User: The target is a DinB family protein from a Chloroflexota bacterium.

Target sequence: MSDSETSRRWLMKALREASGEMYDLMMRALRDSMPDAEALINRAWRHETISAWQLGHLLFQDVEDLPLHDYEWLEQVNVPDCYEQLREWYSTREQISAVLYMISSFEWERTANHRFQGELSVESIVRSMHQTDLEILNTLRAQLQPT

Starting minibinder: MSEKELNKFLRSFLASIAEYLDLFISRVAASASDDDDDDEVEKREKIIEKAEKLKKKIEKLLDSDEDITKDVLKKLAKENYEIVKQ

The predicted pose of the binder on its target:
């Protein structure tokens, strides 16, 4: 088993394990009127939406350059209310997890160029999702009382 | 296997392409100038026509209850790329 395959398996497990806790804590943040709860949920929702767009291009289009409109698209899309954002985030996470479970090692390594983020791969996008999970979880855990 | 969730991903991505095509059409149309020559006008109109046809094809597919296959998605995504890479 290569180090890359071990890391990818770990990442998929980490995404799946984080999703339930993040959903529960973000829902509690809304119920408890935590300051900045809506901003955290919006951050999660935007990052997941962008990640799904980028993954779709890497996996299902043969592109050298990722479309630059991922930022313009988000600025023009009507932002749903925070409860809908949270539901969409969770649904998107389940969809991405299912796709990642089905792809080969070759597909994990597919790359394209992003004008602002440089070269992105399926793996680097998933690592960014994991890092965002950790940052949001750390904030939620620090601000919400233990149950 | 989460085949139901894979189909949701494919449908969501295809819907995102249709939204992207709307924005693309608007930007291409906005690039028009009174100073454009006939070749520039014809090129722009062909690009918009192709993008509108693809968008409608995608919307018709999404309105159906049929599952989206990876092969169908790849064909439509390739068509989108060929239109927008200009």
């Amino acid at each position: 088993m290569s180090d890359s395959e071990t890391s990818r398996r770990w990442l998929m497990k980490a995404l799946r394990e984080a999703s339930g806790e993040m959903y529960d804590l973000m829902m509690r943040a809304l119920r408890d009127s935590m300051p900045d709860a809506e901003a955290l949920i919006n951050r999660a929702w935007r990052h997941e939406t962008i990640s799904a767009w980028q993954l779709g291009h890497l996996l299902f289009q043969d592109v050298e350059d990722l479309p630059l409109h991922d930022y313009e698209w988000l600025e023009q899309v009507n932002v749903p209310d925070c409860y809908e954002q949270l539901r969409e985030w969770y649904s998107t996470r389940e969809q991405i997890s299912a796709v990642l479970y089905m792809i080969s090692s070759f597909e994990w390594e597919r790359t394209a160029n992003h004008r602002f983020q440089g070269e992105l791969s399926v793996e680097s996008i998933v690592r960014s999702m994991h890092q965002t999970d950790l940052e949001i979880l750390n904030t939620l855990r620090a601000q919400l009382q233990p149950t | 296997m989460s085949e139901k969730e894979l189909n949701k991903f494919l449908r969501s991505f295809l819907a995102s392409i249709a939204e992207y095509l709307d924005l693309f059409i608007s930007r291409v149309a906005a690039s028009a100038s009174d100073d454009d020559d006939d070749d520039e006008v014809e090129k722009r109109e062909k690009i918009i026509e192709k993008a509108e046809k693809l968008k409608k094809k995608i919307e018709k597919l999404l309105d159906s209850d049929e599952d989206i296959t990876k092969d169908v998605l790849k064909k439509l995504a390739k068509e989108n790329y060929e239109i927008v890479k200009q």

Reply: All structures here are computed, and every verdict on binding is a prediction, not a measurement.

User: The starting design is the reference. What happens with glutamine in place of its Glu19 and phenylalanine in place of Tyr20?

Reply: Predicted binding is reduced. In the binder's first helix, Glu19 hydrogen-bonds to target Trp73, while Tyr20 rests against target Trp53, Pro67 and His69. The mutant gives up a charge and a hydroxyl, but it has no reliable pose to show which matters.

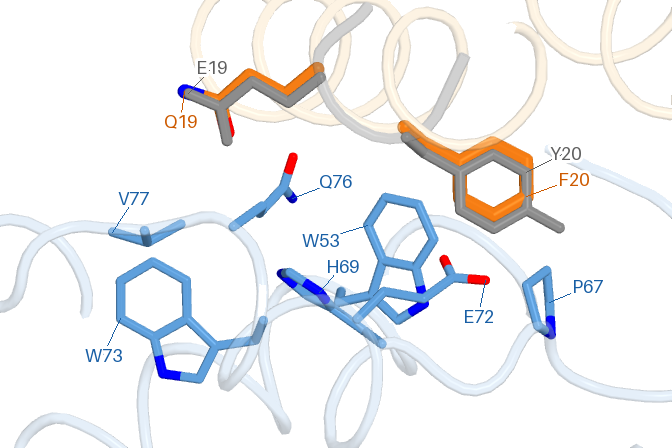
Positions 19 and 20 changing to glutamine and phenylalanine near target Trp53, His69 and Trp73, with old side chains gray, new ones orange and target residues blue. These views use one predicted model apiece and draw its polar contacts as dashes; the description keeps to bonds found in a majority of the models.

User: And tyrosine in place of Leu23, a turn further along?

Reply: Predicted binding is essentially unchanged, so the reference stays. The ring lies against target Trp73 and Gln76, as leucine does, without finding a new partner, and the hydrogen bond from binder Glu19 disappears.

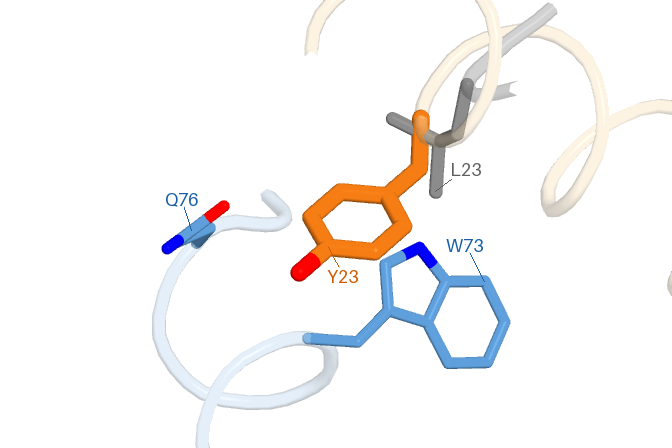
Tyrosine replacing Leu23 beside target Trp73 and Gln76.

User: What about serine in place of Asp37, with arginine in place of Lys43?

Reply: The pair is predicted to be harmless, though it earns no place in the reference. Position 37 is in a binder loop and 43 in the second helix, and neither steadily touches the target before or after.

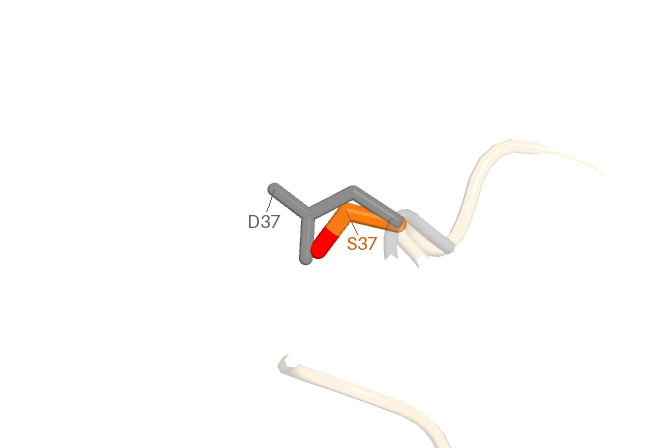
Serine replacing Asp37, with no target residue near enough to draw.

User: Suppose tyrosine goes in place of Phe9, and valine in place of Leu23.

Reply: The predicted effect is negative. Phe9 sits in a largely nonpolar pocket formed by target Ala52, Gly56, Phe60, Gln95, Ile96 and Val99. A hydroxyl could be costly to bury there, and valine may fall short of target Trp73. With no dependable pose, both remain inferences.

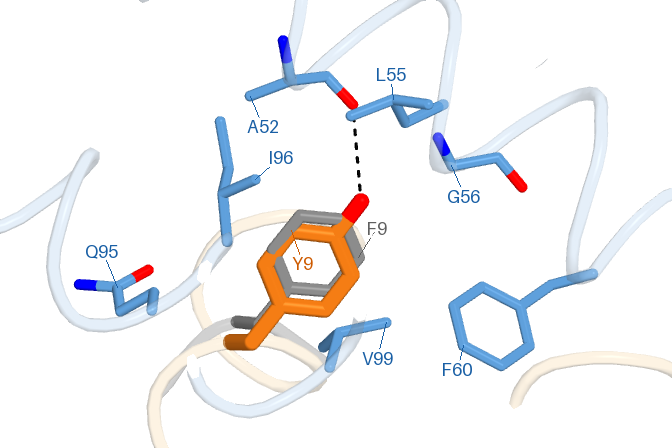
Tyrosine replacing Phe9 among target Ala52, Gly56, Phe60 and Val99.

User: In the third helix, how about glutamate in place of Lys74 and isoleucine in place of Ala77?

Reply: This mutant is predicted to bind far more weakly. Lys74 leans on target Phe60, and Ala77 nestles against target Gln61, with a backbone hydrogen bond. The mutant cannot be placed with confidence; a branched side chain might crowd that close approach, but the charge reversal could also contribute.

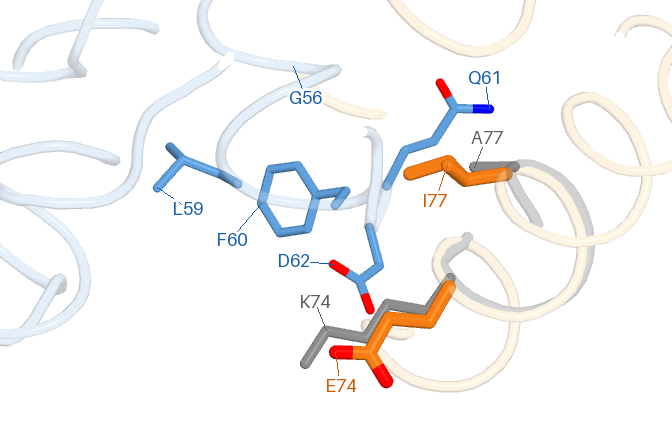
Glutamate at 74 and isoleucine at 77, overlaid on the reference pose near target Phe60 and Gln61.

User: What does lysine in place of Arg27 do, together with threonine in place of Asn80?

Reply: The modelled interface deteriorates. Arg27 forms a salt bridge with target Glu72 and both touches and hydrogen-bonds to target His69, whereas Asn80 only grazes target Gln61. Lysine keeps the charge but lacks arginine's flat, multi-donor tip. That is a plausible cause, although the pose is uncertain and the edits are not separated.

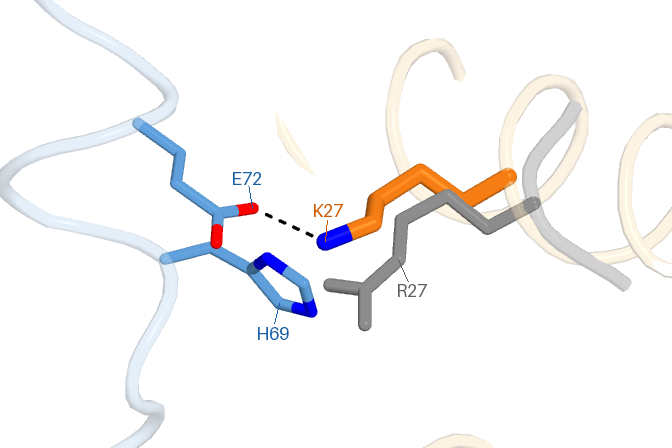
Lysine replacing Arg27 near target His69 and Glu72.

User: How does leucine in place of Glu5 fare, with proline in place of Thr69?

Reply: Predicted binding is greatly improved, and this mutant becomes the reference. Glu5, early in the first helix, lies near the like charge of target Glu94. Leucine removes that repulsion and packs against target Ala98, while binder Lys8 gains a hydrogen bond to target Ser91. Binder position 69 makes no steady contact either way, but proline could stiffen its loop, so the credit belongs to the pair.

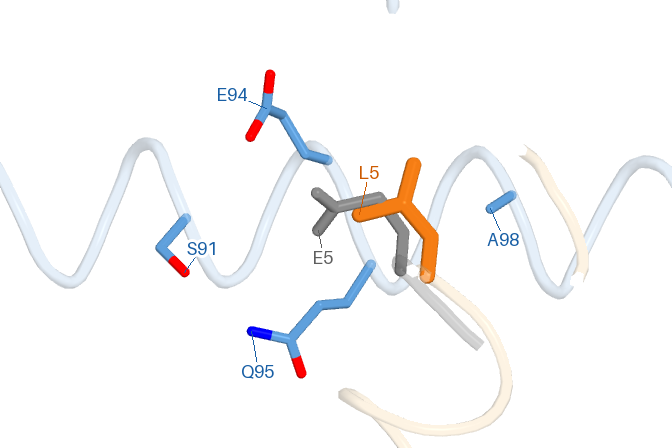
Leucine replacing Glu5 near target Glu94 and Ala98.

User: What if valine goes in place of Leu5, and alanine in place of Leu23?

Reply: Together they are predicted to be harmful. Valine still reaches target Ala98 and also meets Gln95, but alanine abandons target Trp73 and only brushes Asp70. Binder Phe13 also loses touch with target Trp53. Less cover on these tryptophans may explain the decline.

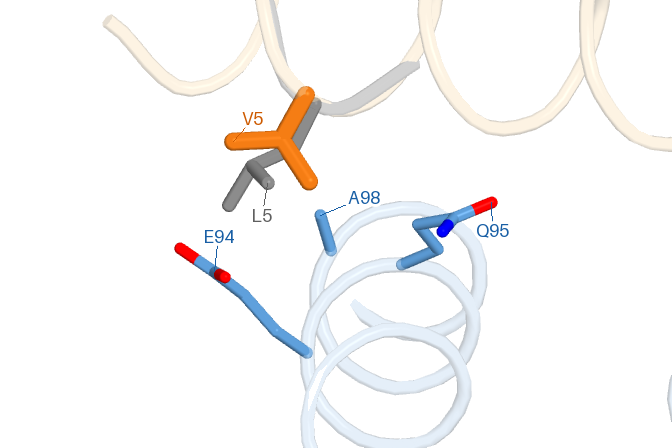
Valine replacing Leu5 near target Gln95 and Ala98.

User: And proline in place of Ser16, with valine in place of Ala77?

Reply: The predicted effect is strongly negative, and no trustworthy pose emerges. Ser16 lies against target Trp53 in the middle of the first helix, where proline would disrupt backbone hydrogen bonding. Valine adds branching beside target Gln61. Either could be responsible.

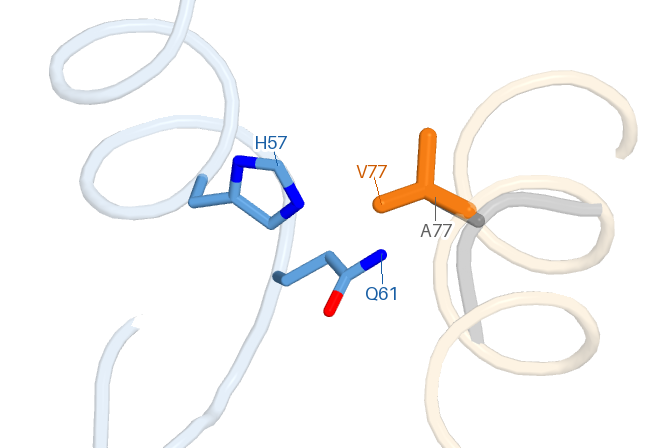
Valine replacing Ala77, overlaid on the reference pose near target His57 and Gln61.

User: What about arginine in place of Tyr20, on its own?

Reply: Predicted binding is sharply reduced. Tyrosine lays its ring against target Trp53 and His69, and a flexible, charged side chain probably cannot fill that space the same way. The new pose is too uncertain to say more.

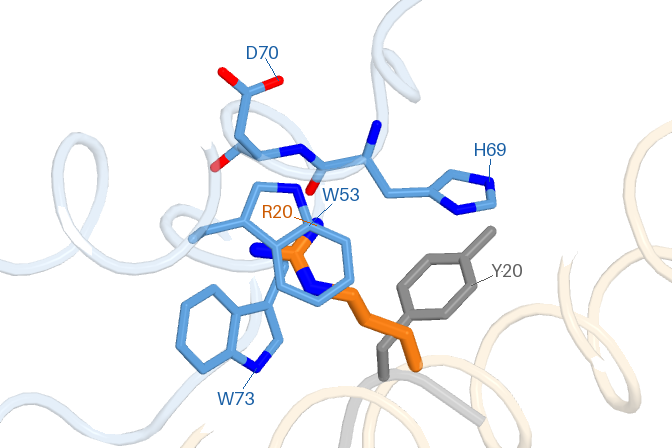
Arginine replacing Tyr20 near target Trp53, His69 and Trp73.

User: Take phenylalanine in place of Leu5 and asparagine in place of Leu23.

Reply: The modelled interface deteriorates badly. Phenylalanine keeps the contact with target Ala98, but the short, polar asparagine leaves target Trp73 and scarcely reaches Asp70. This echoes alanine at 23 and suggests a need for bulk there, though both mutants also alter position 5.

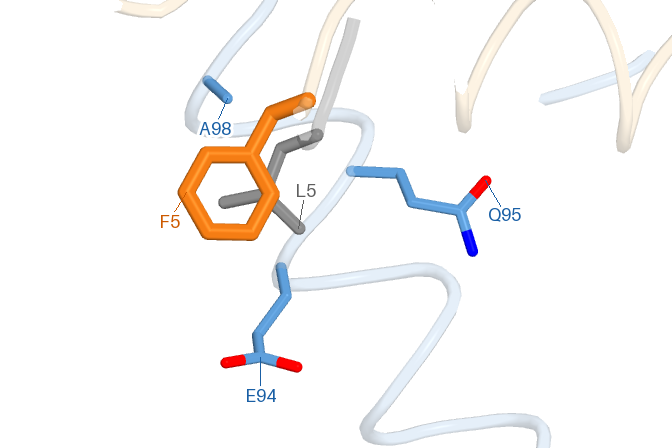
Phenylalanine replacing Leu5 near target Glu94, Gln95 and Ala98.

User: How about asparagine in place of Leu10 and alanine in place of Ser12?

Reply: The pair is predicted to be very harmful. Leu10 covers target Phe60, and Ser12 hydrogen-bonds to target Gln95. Asparagine is a poor partner for a nonpolar ring, and alanine has no hydroxyl to offer. Without a credible pose, the blame cannot be divided.

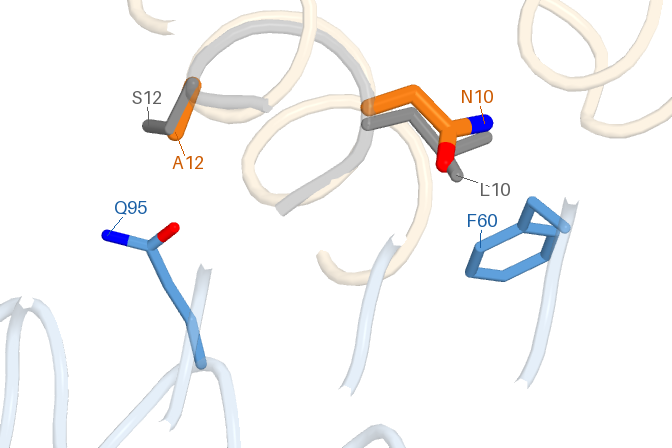
Asparagine at 10 and alanine at 12, overlaid on the reference pose near target Phe60 and Gln95.

User: What comes of tyrosine in place of Arg27, with valine in place of Ala77?

Reply: The mutant is predicted to bind much more weakly, and its placement is unresolved. Tyrosine cannot keep the salt bridge to target Glu72, and valine may crowd target Gln61. Each enlargement of Ala77 has fared badly, though always alongside another edit.

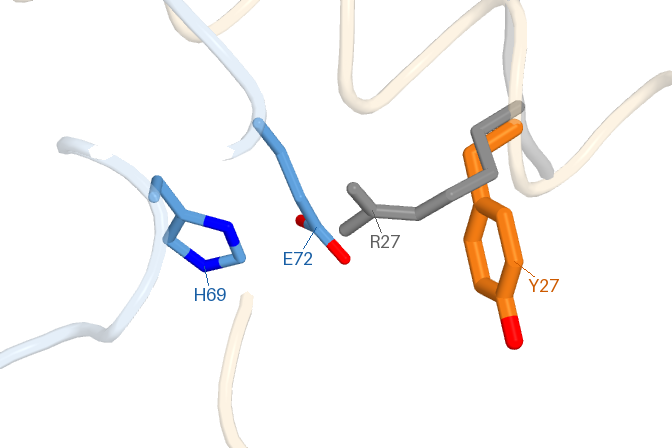
Tyrosine replacing Arg27, overlaid on the reference pose near target His69 and Glu72.

User: And tyrosine in place of Leu23 again, now on the reference with Leu5 and Pro69?

Reply: The predicted effect is positive, and Tyr23 joins the reference. Where leucine touches only target Trp73, tyrosine lies against target His69, Glu72, Trp73 and Gln76 and hydrogen-bonds to Glu72. Binder Tyr20 also gains contact with target Trp73, and Arg27 with target His69. The same edit was neutral earlier, so its value seems to depend on the background, perhaps through a small shift in how the helix sits.

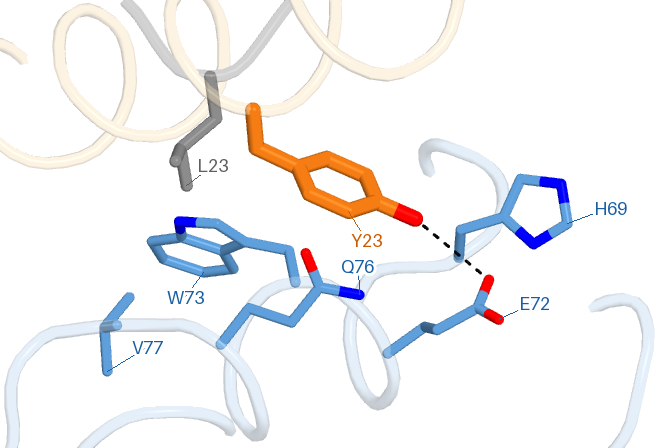
Tyrosine replacing Leu23 among target His69, Glu72, Trp73 and Gln76.

User: What does methionine in place of Glu19 do?

Reply: Predicted binding is reduced. Glutamate now only skims target Trp73. Methionine reaches target Val77, but binder Phe13 and Ile17 both lose contact with target Trp53. A new contact at the edge may come at the expense of central packing.

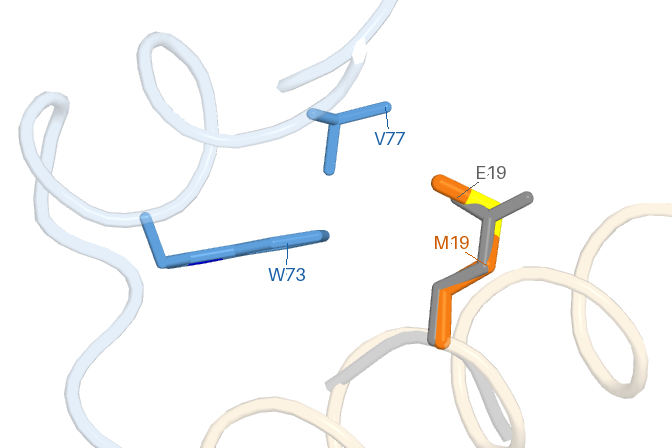
Methionine replacing Glu19 near target Trp73 and Val77.

User: And glutamine in place of Glu19?

Reply: That edit is predicted to be harmless, and the reference keeps glutamate. Glutamine settles against target Trp73, while binder Tyr20 loses target Pro67 and Arg27 loses target His69. The charge at 19 looks dispensable, which casts suspicion on Phe20 in the first mutant, although the background differs.

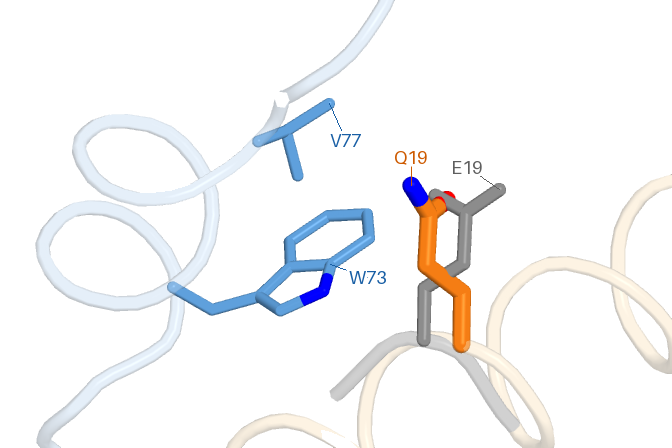
Glutamine replacing Glu19 near target Trp73 and Val77.

User: Suppose lysine goes in place of Tyr20, and glutamine in place of Arg27.

Reply: The modelled interface deteriorates severely. Lysine still touches target Trp53 and Trp73 and forms a salt bridge with Asp70, but loses Pro67. Glutamine keeps none of arginine's links to target His69 and Glu72. The new salt bridge apparently cannot repay those losses.

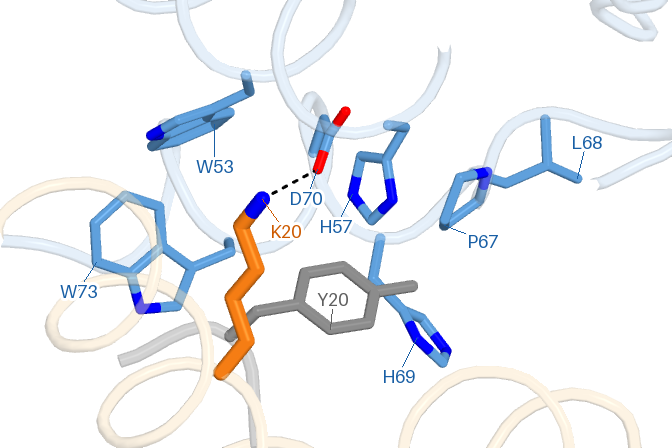
Lysine replacing Tyr20 near target Trp53, Pro67, Asp70 and Trp73.

User: What about tryptophan in place of Tyr20?

Reply: The predicted effect is strongly negative. Tryptophan retains target Trp53 and Trp73 and trades Pro67 for His69, which hardly explains so large a drop. The site may suit tyrosine's particular shape and hydroxyl, so that being aromatic is not enough.

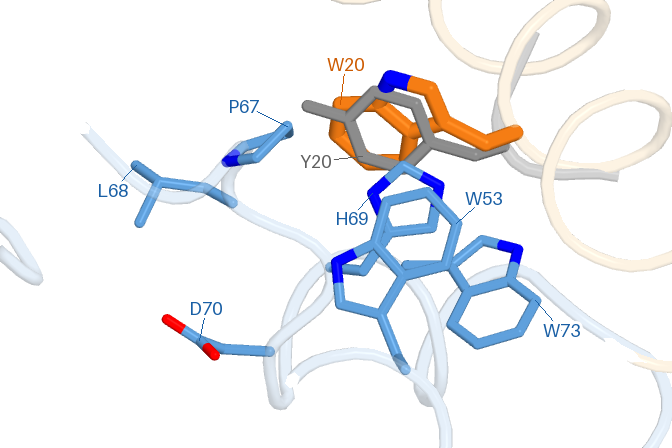
Tryptophan replacing Tyr20 near target Trp53, Pro67, His69 and Trp73.

User: And phenylalanine in place of Leu6?

Reply: Predicted binding is about unchanged, and the edit is not kept. Leucine touches target Met102, and the larger ring extends to target Phe60 and Val99 as well. However, binder Arg27 loses its salt bridge to target Glu72 and Tyr20 loses target Pro67, so gains and losses may cancel.

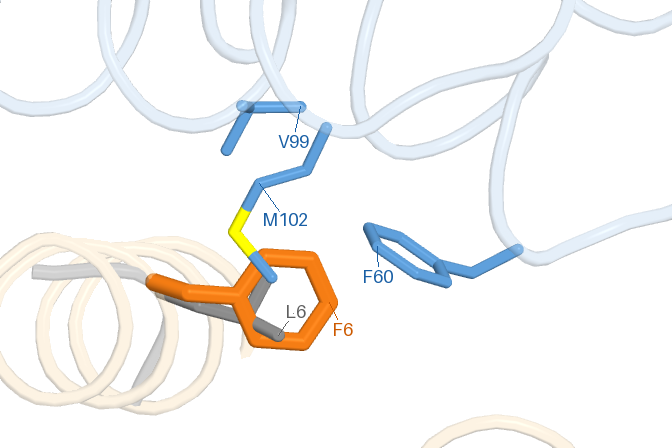
Phenylalanine replacing Leu6 near target Phe60, Val99 and Met102.

User: Which design is best overall, and what does this target want from a binder?

Reply: The best carries leucine in place of Glu5, tyrosine in place of Leu23 and proline in place of Thr69. It is predicted to bind far more tightly than the start, with a confidently modelled interface.

Final sequence: MSEKLLNKFLRSFLASIAEYLDYFISRVAASASDDDDDDEVEKREKIIEKAEKLKKKIEKLLDSDEDIPKDVLKKLAKENYEIVKQ

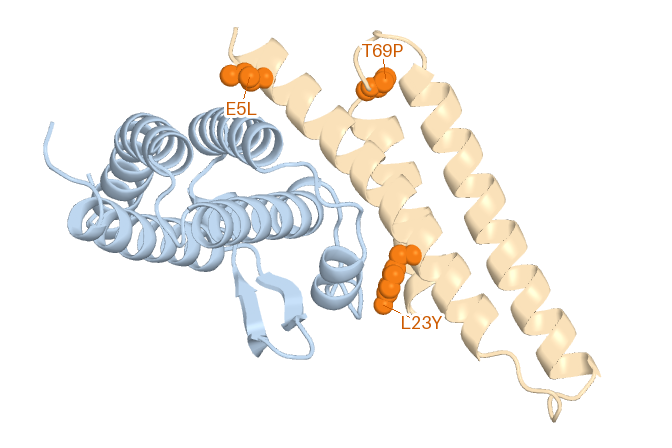
The final complex, with the target pale blue, the binder pale orange and side chains that differ from the start as orange spheres.

The predictions favor a first helix that lays nonpolar side chains along the target: Phe9 in the pocket by target Phe60 and Val99, Leu10 on Phe60, and Phe13 and Ile17 on Trp53. Leucine suits position 5, beside target Glu94 and Ala98, while position 6 accepts leucine or phenylalanine. Binder Lys8 and Ser12 add hydrogen bonds to target Ser91 and Gln95.

Further along, they favor tyrosine at 20 against target Trp53 and Trp73, tyrosine at 23 to cover Trp73 and hydrogen-bond to Glu72, and arginine at 27 for target His69 and Glu72. The third helix rests on target Phe60 and Gln61, with a small alanine at 77.

The clearest things to avoid are arginine or tryptophan at 20 and, less severely, methionine at 19. Paired edits also argue, less directly, against a negative charge at 5, polar groups at 9 or 10, proline at 16, short side chains at 23, replacing Arg27 and branching at 77.